Side-chain replacements in a nanobody directed at Hfq

An exposed β-strand poses a double chemical problem for a binder: its backbone offers hydrogen bonds only to a well-aligned partner, and the polar and nonpolar side chains around it must be accommodated at the same time. The site examined here, on the RNA-binding protein Hfq from Acidobacteriota, consisted of strands and their adjoining loops, and the binder was a nanobody (VHH). All structures were modelled, and every statement about binding was a prediction drawn from the modelled interface, not a measurement.

Target sequence: MEKQTAQNIQDAFLNSARRERHSVVIHLLQGSTLAGRIKSFDKFSVLLDVGGQDFLIFKHAISTISQERKKTETE

Starting nanobody sequence: QVQLVESGGGLVQAGGSLRLSCAASGKTSSILVMGWYRQAPGKQRELVAAIANSGRTGYGDFVKGRFTISRGNAKNTVYLQMNSLSVEDTAVYYCAAGLIYFAGPGGFAEKYMAYWGQGTQVTVSS

Residues were numbered sequentially along each chain, without an antibody numbering scheme. In the starting nanobody's third complementarity-determining region (CDR3), Leu99 and Tyr101 formed backbone-to-backbone hydrogen bonds with target Ala35 and Thr33, respectively. Leu99 also touched target Val50, Ile100 lay against target Leu34, Val50 and Phe55, and Ala103 met target Gly31 and Ser32. In CDR1, Leu32 rested on target Thr33, Leu34 and Ala35, Ser29 and Ser30 hydrogen-bonded to target Glu68 and Ser23, respectively, and Lys27 sat near target Arg37. This nanobody was the first lead, and each design was made by replacing residues in the current lead.

The first design combined p.Ile100Thr with p.Phe102Ile and ranked lower than the start. Binder Ile100 had occupied the nonpolar patch formed by target Leu34, Val50 and Phe55, whereas Phe102 had only grazed target Ser32. The variant could not be placed reliably on Hfq. A smaller, more polar threonine probably suited the patch poorly, although the two replacements were not separated.

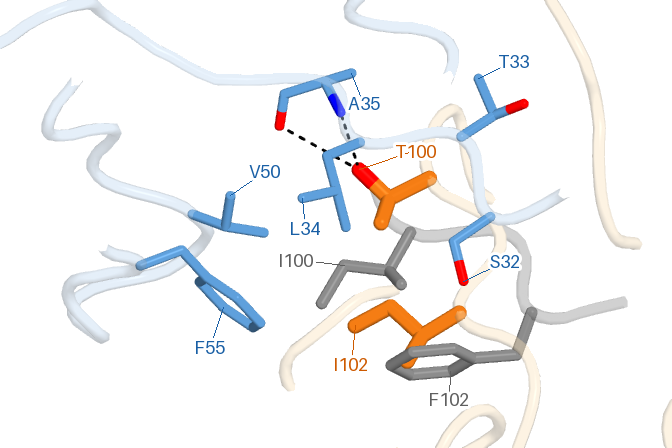
Close-up of p.Ile100Thr and p.Phe102Ile, with old side chains in gray, new ones in orange and target residues, including Ser32, Leu34, Val50 and Phe55, in blue. Only one of the repeated predictions is pictured each time, with dashes for its possible hydrogen bonds; the discussion ignores those that don't recur across predictions.

With p.Lys27Gly and p.Tyr101Asp, predicted affinity increased. Binder Lys27 had held a positive charge near target Arg37, while the glycine made no persistent contact. Asp101 kept the backbone hydrogen bond to target Thr33. Relief of charge repulsion was a plausible cause, but the aspartate may also have contributed. Both replacements were carried forward in the new lead.

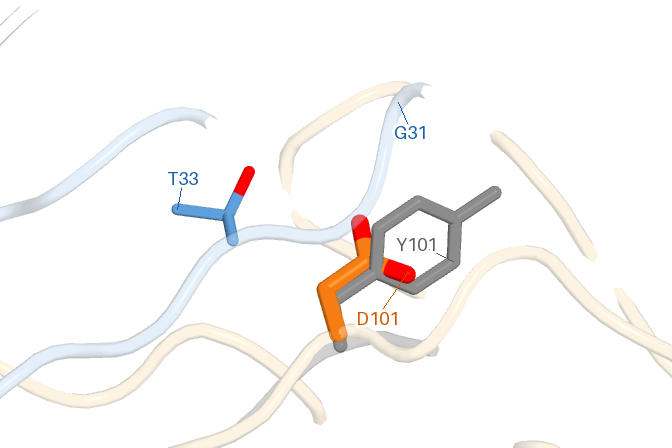
The p.Tyr101Asp replacement beside target Gly31 and Thr33.

The single replacement p.Leu32Met made the nanobody less likely to bind, by the model. Methionine retained the contacts with target Thr33 and Ala35 and reached Val25, but no longer touched Leu34. Since both side chains are nonpolar, the result suggested that shape mattered, with branched leucine fitting the strand better than a flexible, unbranched chain.

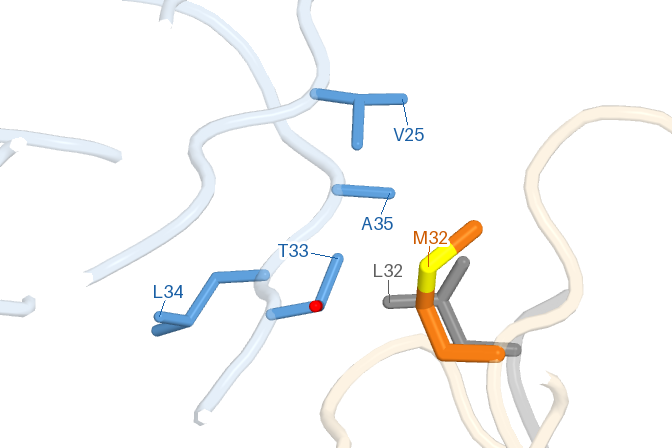
The p.Leu32Met replacement with target Val25, Thr33, Leu34 and Ala35.

Computed binding went down sharply when p.Leu99Val was paired with p.Ile100Asn. In the current lead, both original residues touched target Val50, and Ile100 also covered target Leu34 and Phe55. No dependable arrangement of the new complex emerged. Shortening one side chain and putting an amide in place of the other presumably removed much of this nonpolar packing.

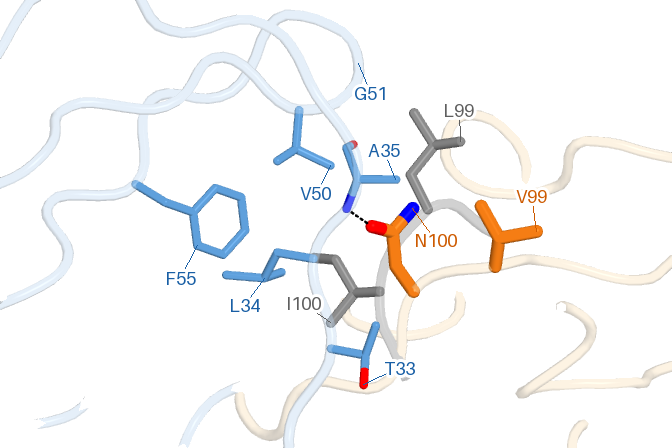
View of p.Leu99Val and p.Ile100Asn near target Leu34, Ala35, Val50 and Phe55.

A design carrying p.Ile100Leu and p.Asp101Asn ranked below the current lead. Leu100 still met target Leu34, Val50 and Phe55, and Asn101 preserved the backbone bond to target Thr33, so the contacts did not explain the decline. Either the shifted branch point at binder position 100 or the lost charge at 101 could have been responsible.

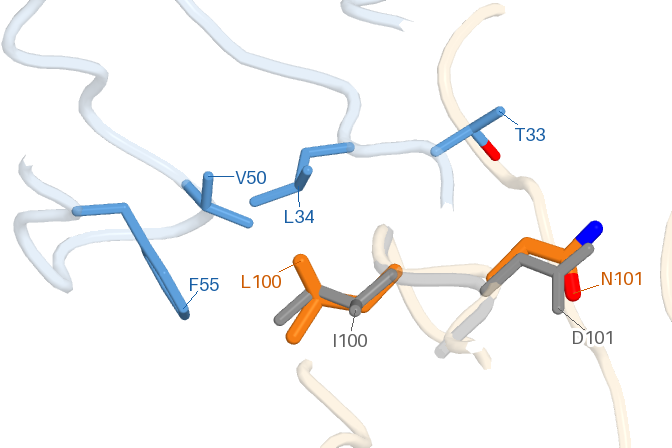
The p.Ile100Leu and p.Asp101Asn replacements with target Thr33, Leu34, Val50 and Phe55.

Combining p.Leu32Tyr with p.Ile100Leu produced a large decrease in predicted affinity. Binder Leu32 and Ile100 had both leaned on target Leu34, and with the two replaced, the nanobody's position became uncertain. The tyrosine ring may have been too bulky for the space over the target strand, though its effect could not be separated from that of Leu100.

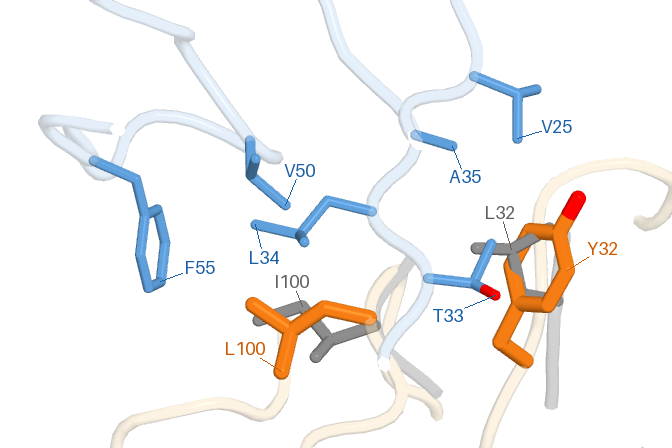
Close-up of p.Leu32Tyr and p.Ile100Leu among target Val25, Leu34, Val50 and Phe55.

The pair p.Phe102Leu and p.Ala103Leu left computed binding about the same, and neither was retained. Leu102 only brushed target Gln30 and Ser32, remaining as peripheral as the phenylalanine. Leu103 reproduced the alanine's contact with target Gly31 and its backbone hydrogen bond to target Ser32, so the added bulk found no new partner.

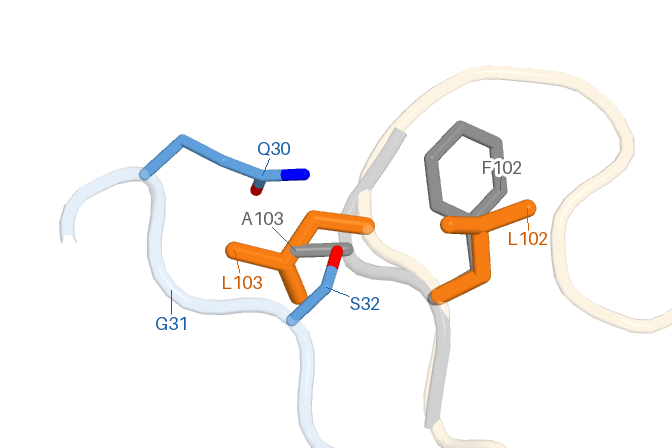
View of p.Phe102Leu and p.Ala103Leu beside target Gln30, Gly31 and Ser32.

The p.Ser30Asp design ranked about level with the current lead. Aspartate kept the hydrogen bond to target Ser23 and added both contact with target Ala35 and a salt bridge to target Arg37. These additions brought no evident benefit, perhaps because the cost of partly desolvating a carboxylate offset them. The serine was kept.

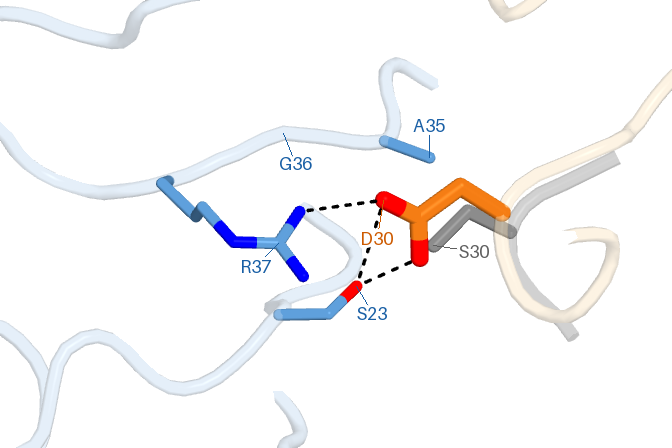
The p.Ser30Asp replacement with target Ser23, Ala35, Gly36 and Arg37.

After p.Leu32Asn, the nanobody was far less likely to bind, by the model. Leucine had lain across target Thr33, Leu34 and Ala35, whereas the asparagine variant had no well-defined placement. Asparagine resembles leucine in outline but is polar, so this isolated replacement pointed to a need for a hydrophobic side chain at binder position 32.

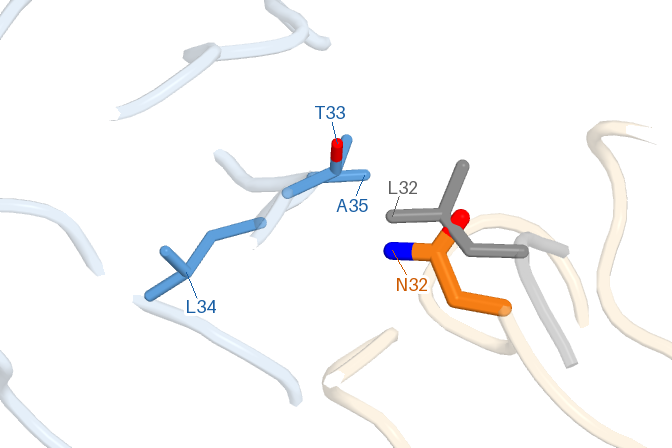
Close-up of p.Leu32Asn against target Thr33, Leu34 and Ala35.

Predicted affinity decreased steeply with p.Leu32Lys and p.Leu99Ile. The original leucines had contacted the target's Thr33 to Ala35 strand and Val50, and the new complex was too uncertain for contacts to be assigned. A charged lysine on that strand was a likely liability, in keeping with the asparagine result, but branching closer to the backbone at binder position 99 may have added to the loss.

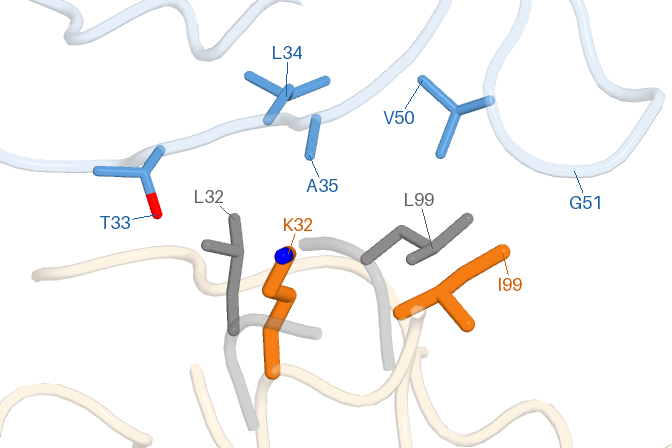
The p.Leu32Lys and p.Leu99Ile replacements near target Thr33, Leu34, Ala35 and Val50.

On its own, p.Asp101Phe sent computed binding down. The backbone hydrogen bond to target Thr33 was present before and after, so the contacts offered no explanation. The comparison did show that the side chain at binder position 101 mattered to the prediction, and it suggested that an acidic group suited this position better than an aromatic ring.

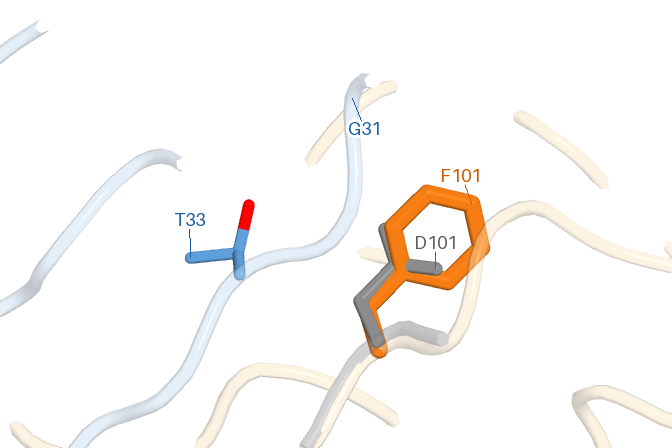
View of p.Asp101Phe with target Gly31 and Thr33.

Predicted affinity was essentially unchanged by p.Ser30Ile, which was not carried forward. Isoleucine gave up the hydrogen bond to target Ser23 and made only glancing contact with target Ser23, Ala35 and Glu68. Together with the aspartate variant, this implied that binder position 30 was tolerant and that its hydrogen bond contributed little.

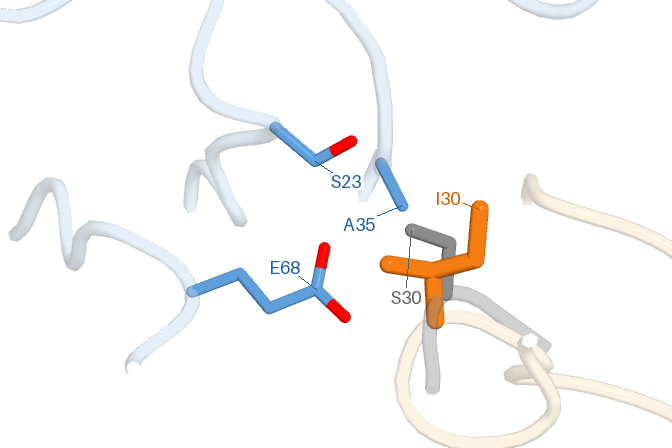
The p.Ser30Ile replacement near target Ser23, Ala35 and Glu68.

The design with p.Leu32Ile ranked alongside the current lead and did not displace it. Isoleucine maintained contact with target Thr33 and Leu34 but not Ala35. Methionine had kept Ala35, lost Leu34 and ranked lower, so a compact, branched hydrocarbon touching target Leu34 appeared to be the useful feature.

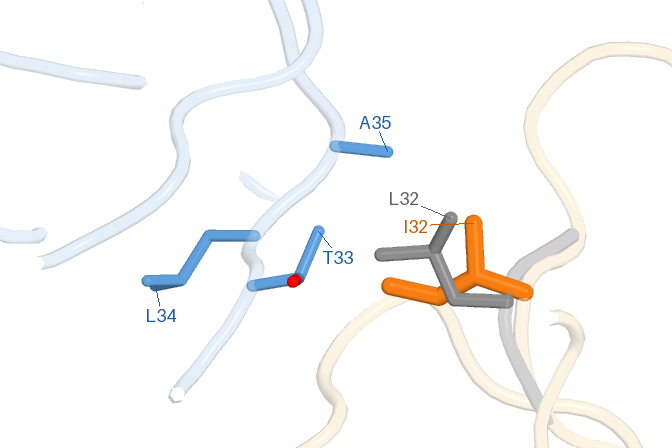
Close-up of p.Leu32Ile with target Thr33, Leu34 and Ala35.

Computed binding went up with p.Ala103Ile. Isoleucine preserved the contact with target Gly31 and the backbone hydrogen bond to target Ser32, while adding packing against that serine and a backbone hydrogen bond to target Gln30. Leucine had made neither addition. Branching at the β-carbon may therefore have both filled the local space and steadied the binder backbone beside the target loop. This design became the current lead.

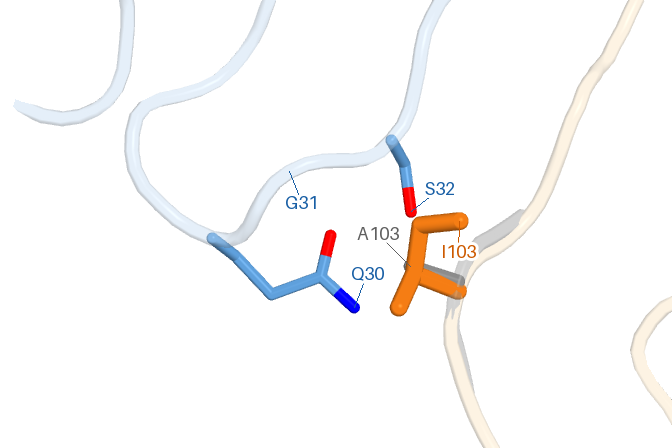
The p.Ala103Ile replacement beside target Gln30, Gly31 and Ser32.

Introducing p.Leu32Ile and p.Ile100Leu together gave a design that ranked far lower. Ile32 still touched target Thr33, Leu34 and Ala35, but Leu100 lost target Val50 while keeping Leu34 and Phe55. Further along CDR3, Ile103 lost its backbone bond to target Gln30. Because Ile32 alone had been tolerated in the previous lead, Leu100 or the combination was the likelier cause. Even exchanges between isomers could apparently disturb the seating of the loop.

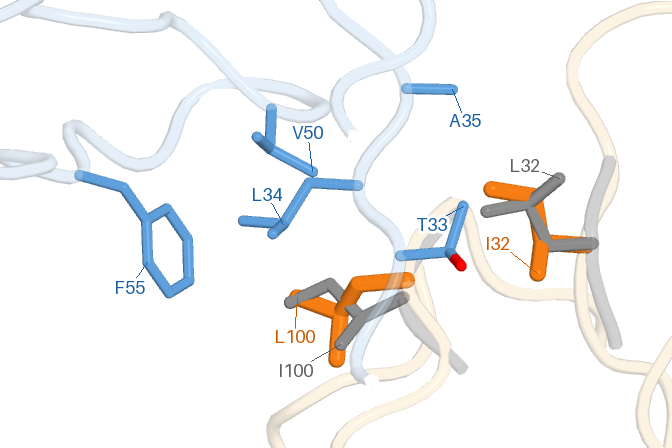
View of p.Leu32Ile and p.Ile100Leu among target Thr33, Leu34, Ala35, Val50 and Phe55.

A nanobody bearing p.Leu99Tyr and p.Asp101Arg was much less likely to bind, by the model. Both backbone bonds to the target strand survived, but Tyr99 lay against target Ala35 and Gly51 instead of Val50. Arg101 gained a hydrogen bond to the backbone of target Gly31, and binder Phe102 settled against target Ser32, while Ile103 lost its bond to target Gln30. The new contacts seemingly failed to compensate for the lost ones or for the charge reversal at binder position 101.

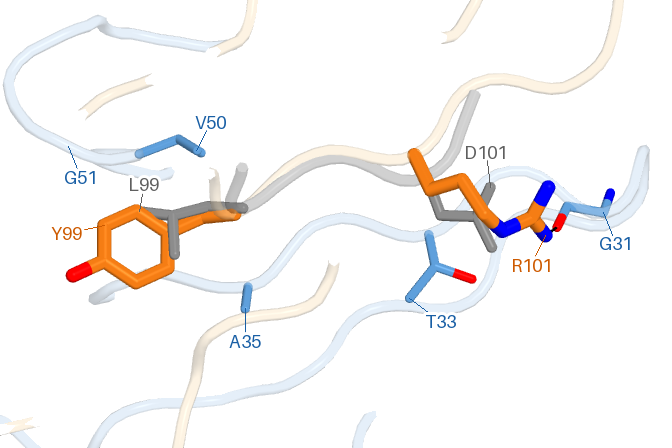
The p.Leu99Tyr and p.Asp101Arg replacements with target Gly31, Thr33, Ala35, Val50 and Gly51.

With p.Gly27Arg and p.Ile103Leu, predicted affinity decreased. Arg27 returned a positive charge to the vicinity of target Arg37. Leu103 kept only the contacts that alanine had made, giving up the bond to target Gln30 and the packing against target Ser32. Each replacement undid a feature of an earlier gain, and either could have accounted for the decline.

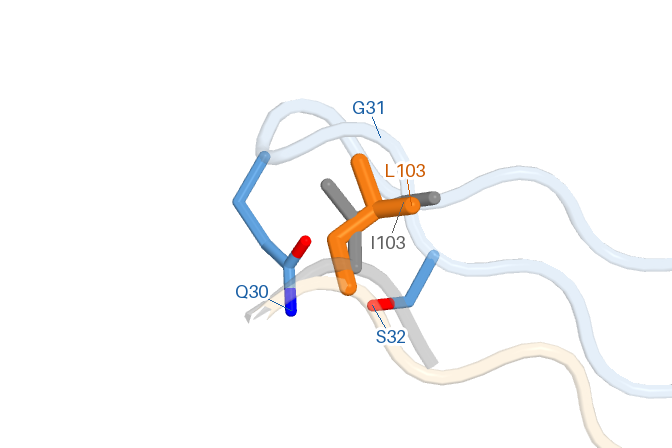
Close-up of p.Ile103Leu near target Gln30, Gly31 and Ser32.

The combination of p.Asp101Glu and p.Ala114Thr ranked higher than the current lead. Glu101 kept the negative charge and the backbone bond to target Thr33. Thr114, also in CDR3, rested against target Gly51, whereas alanine had made no lasting contact. Glycine leaves its backbone accessible, so the added packing was a reasonable explanation, although the longer acidic side chain may have shared the credit. Both replacements were carried forward.

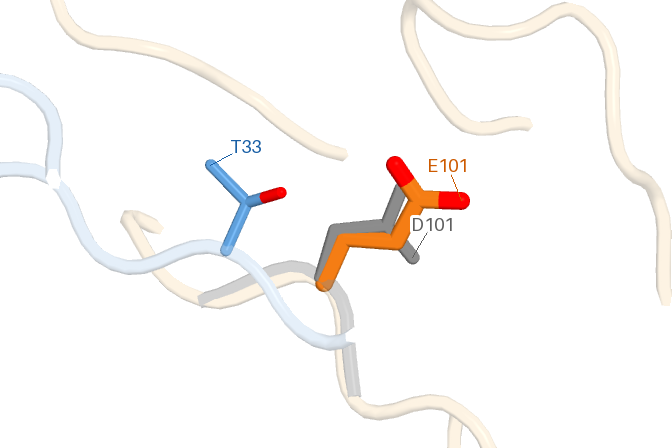
The p.Asp101Glu replacement beside target Thr33.

Computed binding went down markedly when p.Ile100Asn was made alone. Isoleucine had covered target Leu34, Val50 and Phe55, and without it no trustworthy complex was obtained. The loss could here be assigned to binder position 100, probably because an amide gives up favorable interactions with water and finds no hydrogen-bond partner among those nonpolar side chains. The isoleucine was retained.

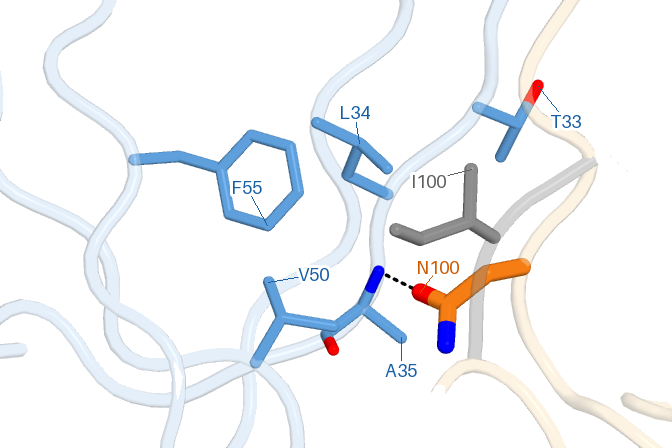
View of p.Ile100Asn facing target Leu34, Val50 and Phe55.

The best design overall carried p.Lys27Gly, p.Tyr101Glu, p.Ala103Ile and p.Ala114Thr relative to the start. It ranked far higher than the starting nanobody, and its interface was predicted with moderate confidence.

Final nanobody sequence: QVQLVESGGGLVQAGGSLRLSCAASGGTSSILVMGWYRQAPGKQRELVAAIANSGRTGYGDFVKGRFTISRGNAKNTVYLQMNSLSVEDTAVYYCAAGLIEFIGPGGFAEKYMTYWGQGTQVTVSS

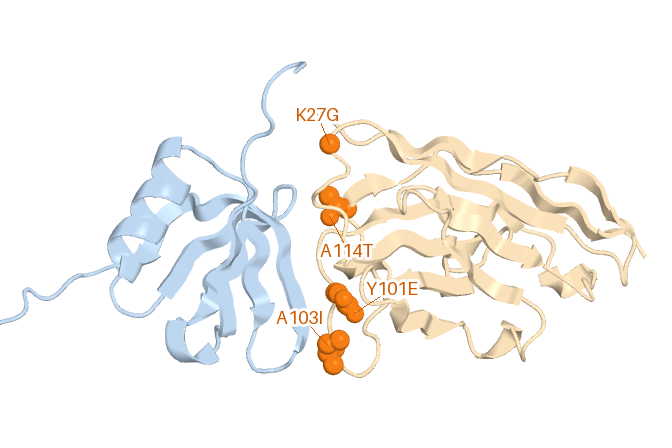
The whole final complex, with Hfq in pale blue, the nanobody in pale orange and the side chains that differ from the start as orange spheres.

Taken together, the predictions favored a binder that paired its CDR3 backbone with target Thr33 and Ala35 and surrounded that pairing with branched nonpolar side chains. Binder positions 100 and 32 most clearly carried the interface: the former favored isoleucine against target Leu34, Val50 and Phe55, and the latter leucine or isoleucine over the target strand. Isoleucine was preferred at binder position 103, beside target Gln30 to Ser32, and an acidic residue at 101, for reasons the contacts did not reveal. Leucine at 99, glycine at 27 and threonine at 114 were supported only by paired replacements, while position 30 accepted quite different side chains. The predictions argued against polar residues at binder positions 32 and 100, methionine at 32 and phenylalanine at 101. On the less direct evidence of paired replacements, they also disfavored leucine at 100, tyrosine at 32 or 99, and positive charge at 32, at 101 or near target Arg37.